The target was the alpha chain of oxaloacetate decarboxylase from Bacteroidia, represented by a sequence that may cover only one domain. The binding site combined largely hydrophobic strands with loops bearing methionines and several acidic residues.

Target sequence: MEGKFFLVKGAQETPLQVGDTVKEGDVICYVEAMKTYNAIRAEFGGTVTAICVNPGDAVSEDDVLMKIG

Starting nanobody (VHH): QVQLVESGGGLVQPGGSLRLSCAASGFIDSIFVRAWFRQAPGKEREGVSWLATLGGDPTYVDSVKDRFTISRHNANNTVYLQMNMLKPEDTAIYYCAAEGVDSIGGILRFRQYWGQGTQVTVSS

Folding the sequences together gives this model.
């Protein structure tokens, strides 16, 4: 049981980059599980300080995906 | 954190039925998959059934298809595994599991959560 990391769900979206500002509730990334993209939303507003995995990567337990500061 | 608590295991005769329950508590909004796994003596832990939180058809391992049904009751955050037509080969410790992403201190992590397991024994 594992997920895959994505910054966008389709080609029409612009992926977040380190340095971008987000607001609470903004979709910031996706994890694909059960062939469904699950939107992950920002808990608080802030700046993307790190993107720790690559789009399409399989993710394992406790992997850090992204940091928002 | 998320806590998962299984119940409903026991001893049952071949052909019998059992319903397992898995209650979830804690930061459950971060969970997007609920699942059942099992581990028989001397074997590796194997997936039994998976259910996405946002819907879709459940998935089953072939050996339990048409005999087991996973379902979810949203009001109490409980996932069930209805096990019918039980066989001795179904004897195992059954674990409920969940996957999600949490955000603690601005750090987003992929998480897997496991219950303690409940024994199911199918024997004459």
């Amino acid at each position: 049981m594992e997920g895959k990391f994505f910054l966008v769900k389709g080609a029409q979206e612009t992926p977040l980059q380190v340095g971008d500002t987000v607001k609470e509730g903004d979709v910031i990334c996706y994890v694909e599980a059960m062939k469904t993209y699950n939107a992950i939303r920002a808990e608080f507003g802030g700046t993307v300080t790190a993107i720790c995995v690559n789009p399409g990567d399989a993710v394992s337990e406790d992997d850090v995906l992204m940091k928002i500061g | 954190q998320v806590q998962l608590v299984e119940s409903g295991g026991g001893l049952v005769q071949p052909g019998g039925s059992l319903r397992l329950s898995c209650a979830a508590s804690g930061f459950i909004d971060s969970i997007f998959v609920r699942a059942w796994f099992r581990q028989a003596p001397g074997k590796e832990r194997e997936g039994v059934s998976w259910l996405a939180t946002l819907g879709g058809d459940p998935t089953y391992v072939d050996s339990v298809k048409d005999r087991f049904t996973i379902s979810r009751h949203n009001a109490n955050n409980t996932v069930y595994l209805q096990m019918n037509m039980l066989k001795p080969e179904d004897t195992a410790i059954y674990y409920c599991a969940a996957e999600g992403v949490d955000s603690i201190g601005g750090i987003l992590r992929f998480r897997q959560y496991w219950g303690q397991g409940t024994q199911v024994t199918v024997s004459s």

Residues are numbered sequentially along each chain, not by an antibody scheme. In the starting design, the binder's third complementarity-determining loop (CDR3) paired its backbone with the target's between Asp62 and Ile68, while CDR1 and CDR2 gathered around target Met34. All structures and changes in binding described here were computed predictions, and none was measured.

## Trial 1

Glu99Arg + Gln112Arg merited attention because it was predicted to improve binding. Binder Glu99 had rested against target Met1 and hydrogen-bonded to the backbone of target Glu2. Arg99 kept both contacts and added a bond to the Met1 backbone. Binder Arg112 gave up the glutamine's bond to that backbone but stayed against target Glu61. The added positive charge plausibly suited this acidic surface, although neither mutation could be credited separately. Both were carried forward.

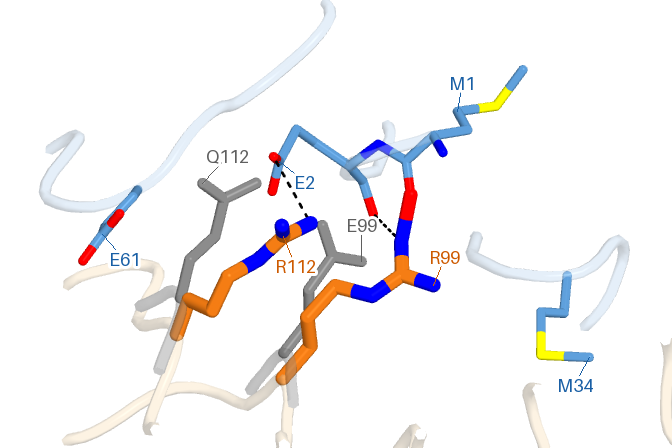
Glu99Arg + Gln112Arg beside target Met1, Glu2, Met34 and Glu61, with old side chains in gray, new ones in orange and target residues in blue. Only one of the repeated predictions is pictured each time, with dashes for its possible hydrogen bonds; some don't hold up in repeat predictions, and the text doesn't count them.

## Trial 2

Leu54Phe + Gly106Pro + Arg112Lys was expected to weaken binding greatly relative to the best design so far, and was discarded. Binder position 54 exchanged packing against target Thr36 and Asn38 for a backbone hydrogen bond to Thr36. Pro106 retained the backbone bond to target Ile68, and Lys112 still met target Glu61. The lost packing or the rigidity of proline may have been responsible.

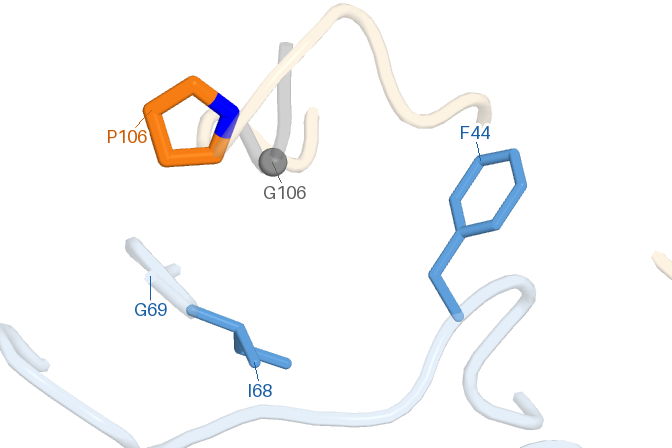
Gly106Pro with target Phe44, Ile68 and Gly69.

## Trial 3

The Phe110Leu + Arg112Lys variant was modelled as binding less tightly than the best design so far, which was retained. Binder Phe110 had lain against target Val31, Val59, Ser60 and Glu61. Leucine preserved the backbone bonds to target Asp62 and Asp63 but no longer reached Val31, and binder Val101 parted from target Leu65. Since Lys112 kept its contact, an underfilled hydrophobic patch seemed the likelier explanation.

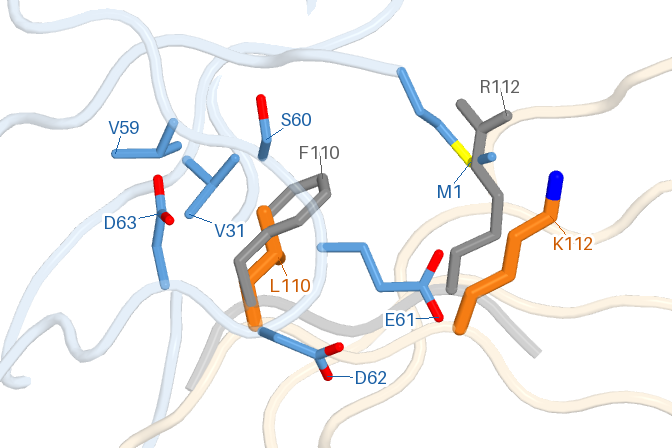
Phe110Leu + Arg112Lys with target Met1, Val31 and Val59 through Asp63.

## Trial 4

Leu51Ala + Ser103Gly + Gly106Tyr was of interest for a large predicted loss of binding, and was not kept. Binder position 51 only grazed target Met34 before and after, while Gly103 largely surrendered the serine's contact with target Glu43. Tyr106 added packing against target Phe44 and Ile68 with its backbone bond intact. Any benefit was perhaps outweighed by the effect of relocating a glycine on the shape of CDR3.

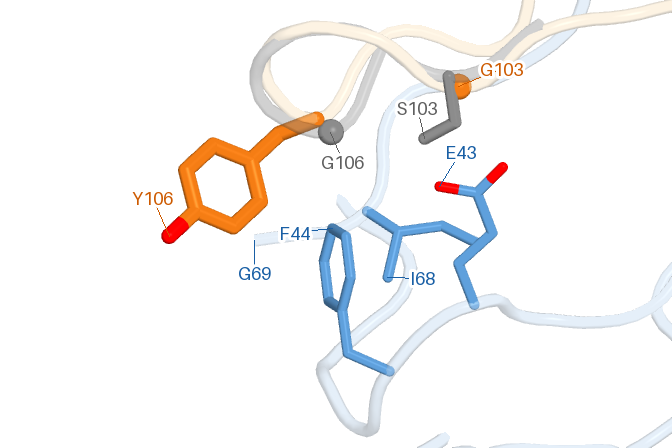
Gly106Tyr + Ser103Gly with target Glu43, Phe44, Ile68 and Gly69.

## Trial 5

Phe27Asn + Thr59Ile + Ser103Asn was expected to leave binding about as it was, so the best design so far stood. Binder Asn27 lost most of the phenylalanine's contact with target Glu43, whereas Asn103 stayed against that residue. Binder Ile59 turned a marginal contact with target Met34 into packing. The gain and loss may have cancelled, or each may have mattered little.

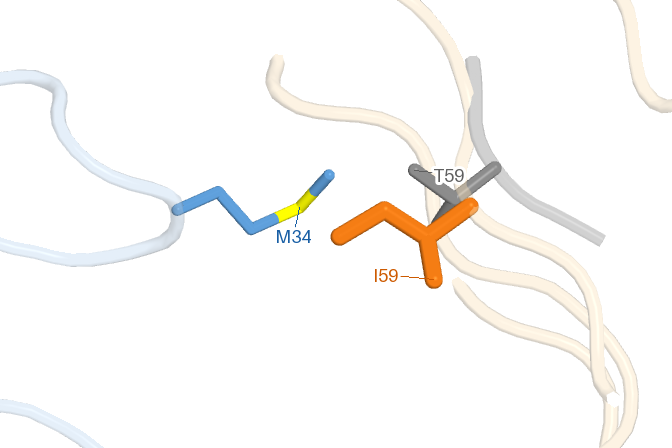
Thr59Ile with target Met34.

## Trial 6

Taken as a whole, the Phe32Tyr + Leu54Arg + Arg99Lys variant was predicted to bind far less tightly, and was set aside. Binder position 32 still met target Val31, Ala33 and Asn38, and position 54 still met target Thr36 and Asn38. Lys99 kept the bond to the target Met1 backbone but lost the packing there and the bond to target Glu2. Those losses, or new polar groups on previously hydrophobic side chains, could have contributed.

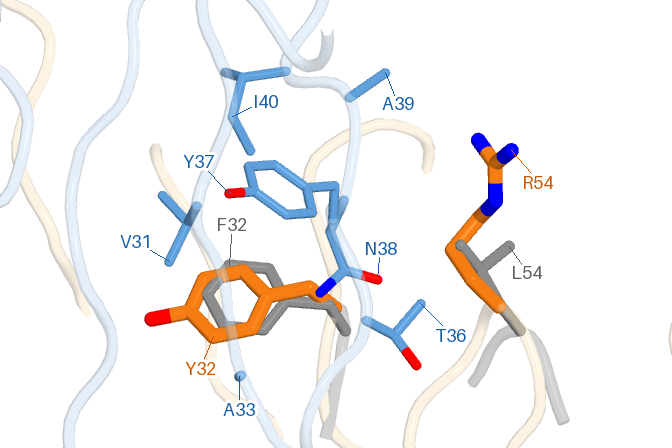
Phe32Tyr + Leu54Arg with target Val31, Ala33 and Thr36 through Ile40.

## Trial 7

Asp57Ile + Phe110Leu was informative in that it impaired predicted binding, and it was dropped. Binder position 57 remained at the fringe of target Met34. Leu110 lost the ring's contacts with target Val31 and Glu61, and binder Val101 again left target Leu65. The resemblance to trial 3 suggested that leucine filled this space less well than phenylalanine.

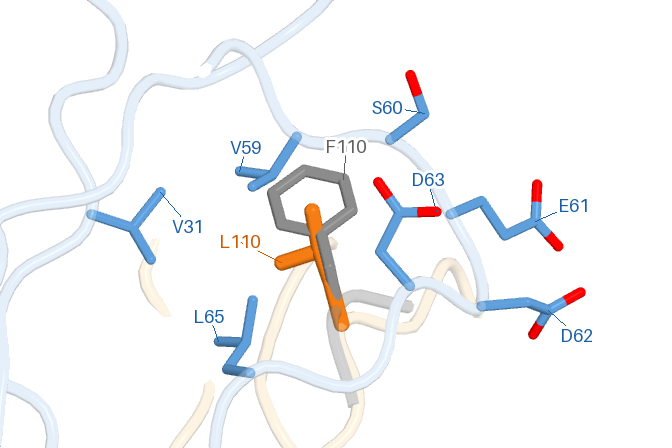
Phe110Leu with target Val31, Val59 through Asp63, and Leu65.

## Trial 8

Phe110Leu + Arg111Phe + Arg112Ser was expected to weaken binding severely, and was rejected. The binder could not be placed reliably, so its new contacts were unknown. Previously, Arg111 had formed a salt bridge with target Asp62 and Arg112 had lain against target Glu61. Removing both charges along with the ring at 110 probably left CDR3 poorly matched to this acidic loop.

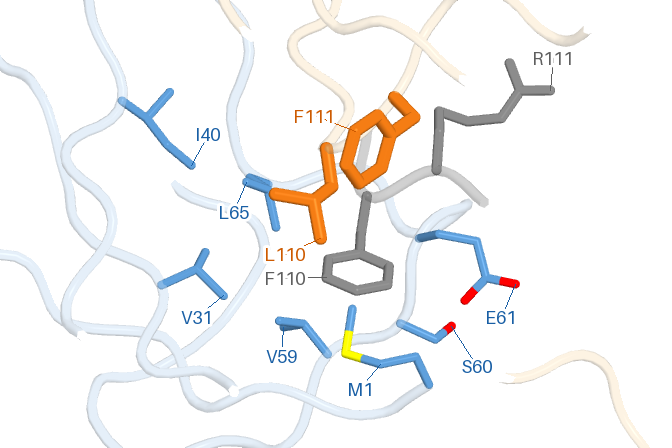
Phe110Leu + Arg111Phe with target residues including Val31, Val59, Ser60 and Glu61.

## Trial 9

The Val33Ile + Asp57Ile variant was computed to bind less tightly than the best design so far, and was not adopted. Binder Ile33 kept the valine's contact with target Met34 and also reached target Ala33. Ile57 had no stable partner, where aspartate had brushed Met34. These small changes did not explain the decline.

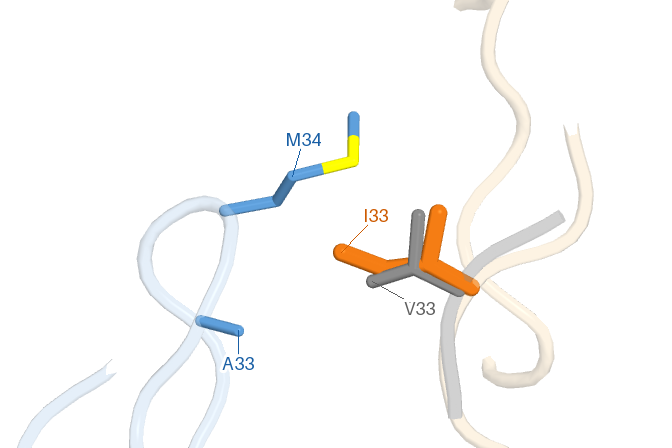
Val33Ile with target Ala33 and Met34.

## Trial 10

Ala52Ser + Ile107Leu was notable for a steep fall in predicted binding, and went no further. Binder Ser52 traded the alanine's packing against target Met34 for a hydrogen bond to target Asn38. Leu107 kept contact with target Val64 and added target Lys67. Possible causes were the lost nonpolar contact and the removal of a beta-branched residue, a type that favors extended backbone, from the paired stretch of CDR3.

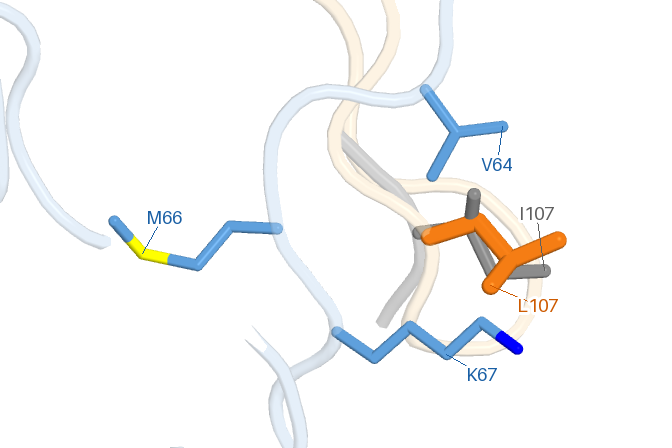
Ile107Leu with target Val64, Met66 and Lys67.

## Trial 11

Leu54Tyr + Ile107Leu + Phe110Tyr was expected to weaken binding, and was discarded. Like phenylalanine before it, binder Tyr54 replaced packing against target Thr36 and Asn38 with a backbone bond to Thr36, suggesting that rings fitted poorly there. Leu107 again reached target Lys67. Tyr110 retained the ring contacts and added a hydrogen bond to the target Met1 backbone, but binder Val101 and Arg109 lost their packing with target Leu65 and Asp62, respectively.

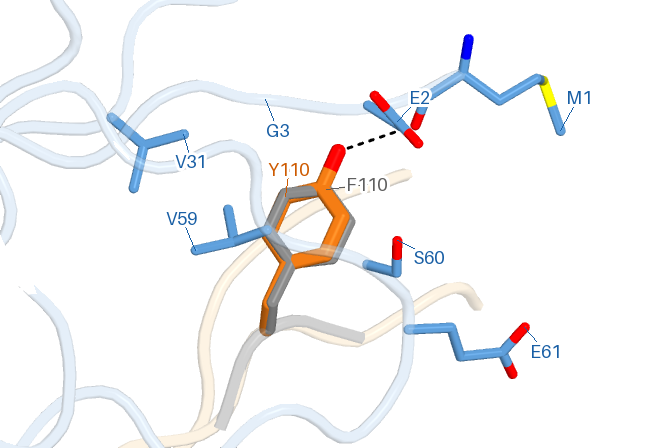
Phe110Tyr with target Met1 through Gly3, Val31 and Val59 through Glu61.

## Trial 12

The Phe110Leu + Arg111Lys variant was predicted to hold the target less tightly, leaving the best design so far in place. Binder Lys111 conserved the salt bridge to target Asp62. Leu110 fell short of target Val31 and Glu61, and binder Val101 lost target Leu65, which again pointed to the missing ring as the probable cost.

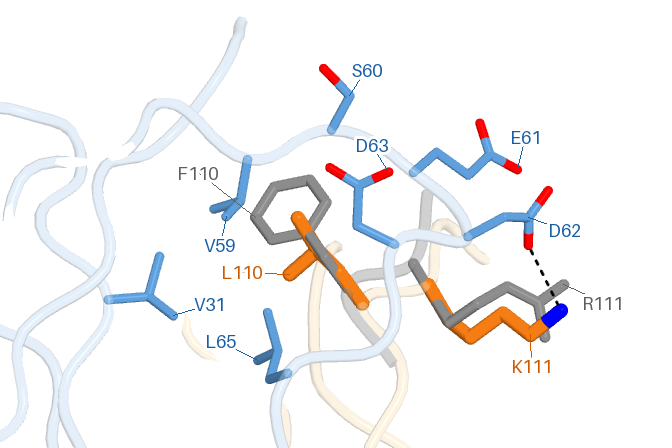
Phe110Leu + Arg111Lys with target Val31, Val59 through Asp63, and Leu65.

## Trial 13

Val33Ile + Ser103Thr deserved a look because it reduced modelled binding, and it was not retained. Binder Ile33 stayed against target Met34, and Thr103 hydrogen-bonded to target Glu43 where serine had packed. Elsewhere, binder Arg109 and Arg111 gained contacts with target Asp62, while Arg109 lost target Val64 and Phe110 lost target Glu61. This mixed exchange offered no clear cause.

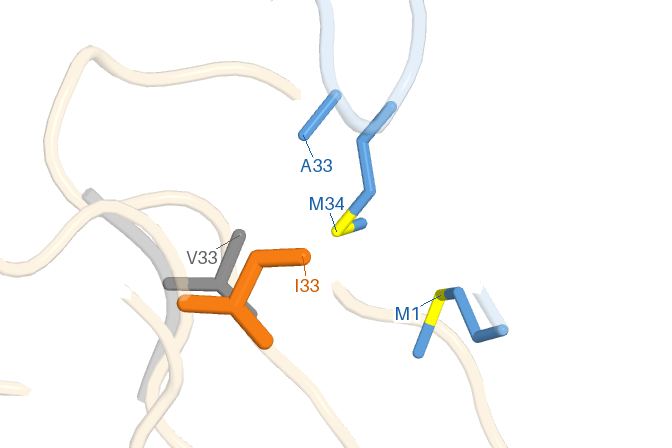
Val33Ile with target Met1, Ala33 and Met34.

## Trial 14

Arg109Lys + Phe110Trp + Arg112Ser was expected to weaken binding sharply, and was dropped. Binder Lys109 shifted from target Asp62 to Asp63 while keeping Val64. Trp110 extended the ring contacts to target Glu2 and Gly3, Ser112 replaced packing with hydrogen bonds to target Glu61, and binder Phe32 lost target Ala33. The bulkier ring or the lost positive charge may have cost more than the new contacts returned.

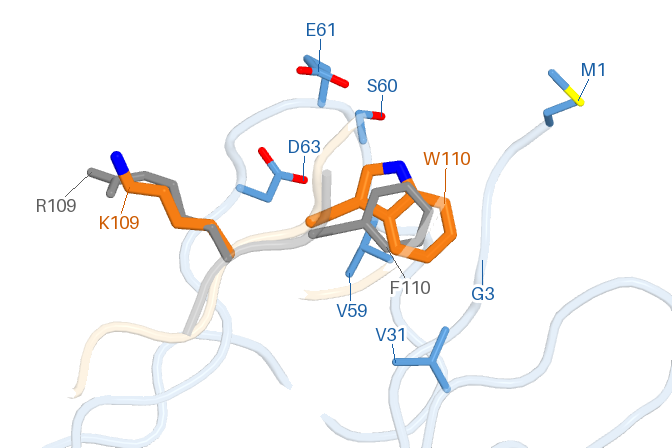
Phe110Trp + Arg109Lys with target Met1, Gly3, Val31, Val59 through Glu61, and Asp63.

## Trial 15

The Val101Ser + Gly106Asn + Arg109Lys variant was computed to bind far less tightly, and was rejected. No dependable structure of the complex emerged, so only the old contacts could guide interpretation. Binder Val101 had covered target Ile40 and Leu65, a hydrophobic pair that serine would probably suit poorly. The other mutations might have disturbed the bond from Gly106 to target Ile68 and the packing of Arg109 against target Asp62 and Val64.

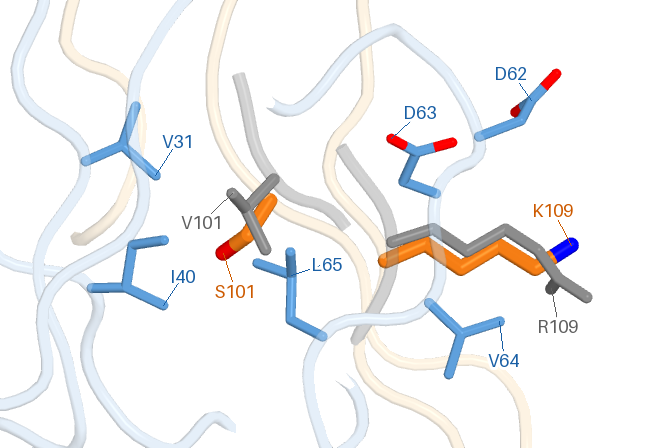
Arg109Lys + Val101Ser with target Val31, Ile40 and Asp62 through Leu65.

## Trial 16

Asp57Leu + Gly106Ser + Arg109Asn merited attention for a large drop in predicted binding, and was set aside. Binder position 57 still only skimmed target Met34, and Ser106 kept the backbone bond to target Ile68. The short, neutral Asn109 scarcely reached target Asp62 through Val64, where arginine had packed. That loss was a plausible cause, as was the removal of glycine's conformational freedom.

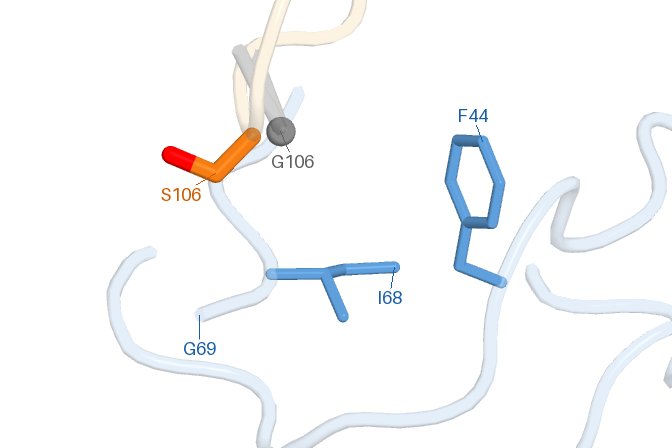
Gly106Ser with target Phe44, Ile68 and Gly69.

## Trial 17

Val33Ile + Leu54Gln + Arg112Lys was expected to improve binding, and all three mutations were carried forward. Binder Gln54 left target Thr36, packed against target Asn38 and Ala39, and hydrogen-bonded to the Ala39 backbone. Ile33 touched target Ala33 as well as Met34, and Lys112 remained against target Glu61. Target Met34 also gained packing from binder Ala35 and Phe37, and a hydrogen bond to its backbone from binder Trp50. Some contacts were lost, including the bond from Arg99 to target Met1.

Val33Ile and Arg112Lys had each appeared in less favored variants, so the flexible amide of Gln54 was a plausible source of the gain. It was never tested alone, however, and the combination may have been necessary.

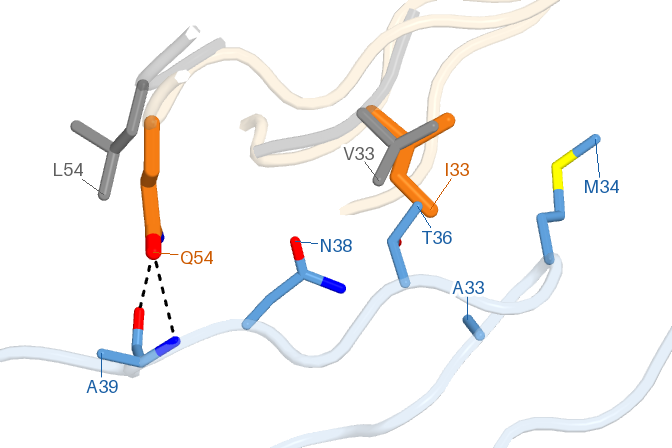
Leu54Gln + Val33Ile with target Ala33, Met34, Thr36, Asn38 and Ala39, the old binder overlaid on the new pose.

## The final design and the target's preferences

The best design overall came from trial 17 and differed from the start by Val33Ile + Leu54Gln + Glu99Arg + Gln112Lys. It was predicted to bind far better than the starting nanobody, with a confidently modelled interface.

Final sequence: QVQLVESGGGLVQPGGSLRLSCAASGFIDSIFIRAWFRQAPGKEREGVSWLATQGGDPTYVDSVKDRFTISRHNANNTVYLQMNMLKPEDTAIYYCAARGVDSIGGILRFRKYWGQGTQVTVSS

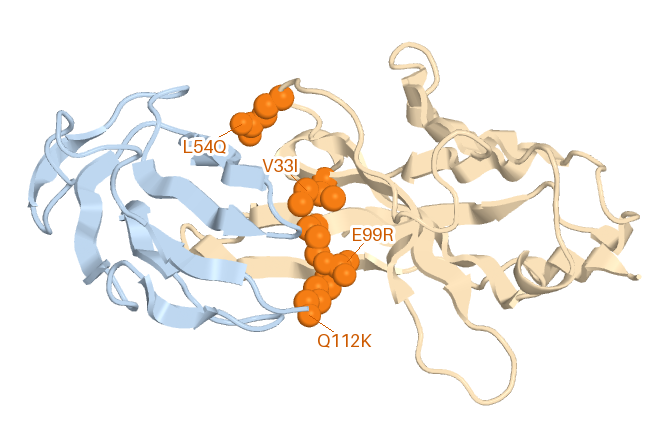
The whole final complex, with the target in pale blue, the binder in pale orange and side chains that differ from the start as orange spheres.

The predictions favored a CDR3 that paired its backbone with the target through binder Gly106, Leu108 and Phe110, supported by hydrophobic side chains. Val101 covered target Ile40 and Leu65, Ile107 met target Val64, Leu108 met target Ile28, Met66 and Ile68, and Phe110 spanned target Val31 and Val59. Long, positively charged side chains were favored at binder positions 109, 111 and 112, facing target Glu61 through Asp63, together with Arg99, although that residue had no clear contact in the final model. Outside CDR3, the preferred binder set Phe32 against target Val31 and Ile40, enclosed target Met34 with Ile33, Ala35, Phe37 and Trp50, and offered the amide of Gln54 to the backbone of target Ala39.

The predictions disfavored variants that replaced binder Gly106, exchanged Phe110 for leucine, tyrosine or tryptophan, shortened Arg109 or removed positive charge at 111 or 112. The same held for serine at 52 or 101, leucine at 107, and an aromatic residue or arginine at 54. Because every trial combined mutations, these preferences remained inferences, best supported by the repeated results at 106 and 110. Overall, the predictions favored preserving the shape and positive charge of CDR3 over simply adding contacts.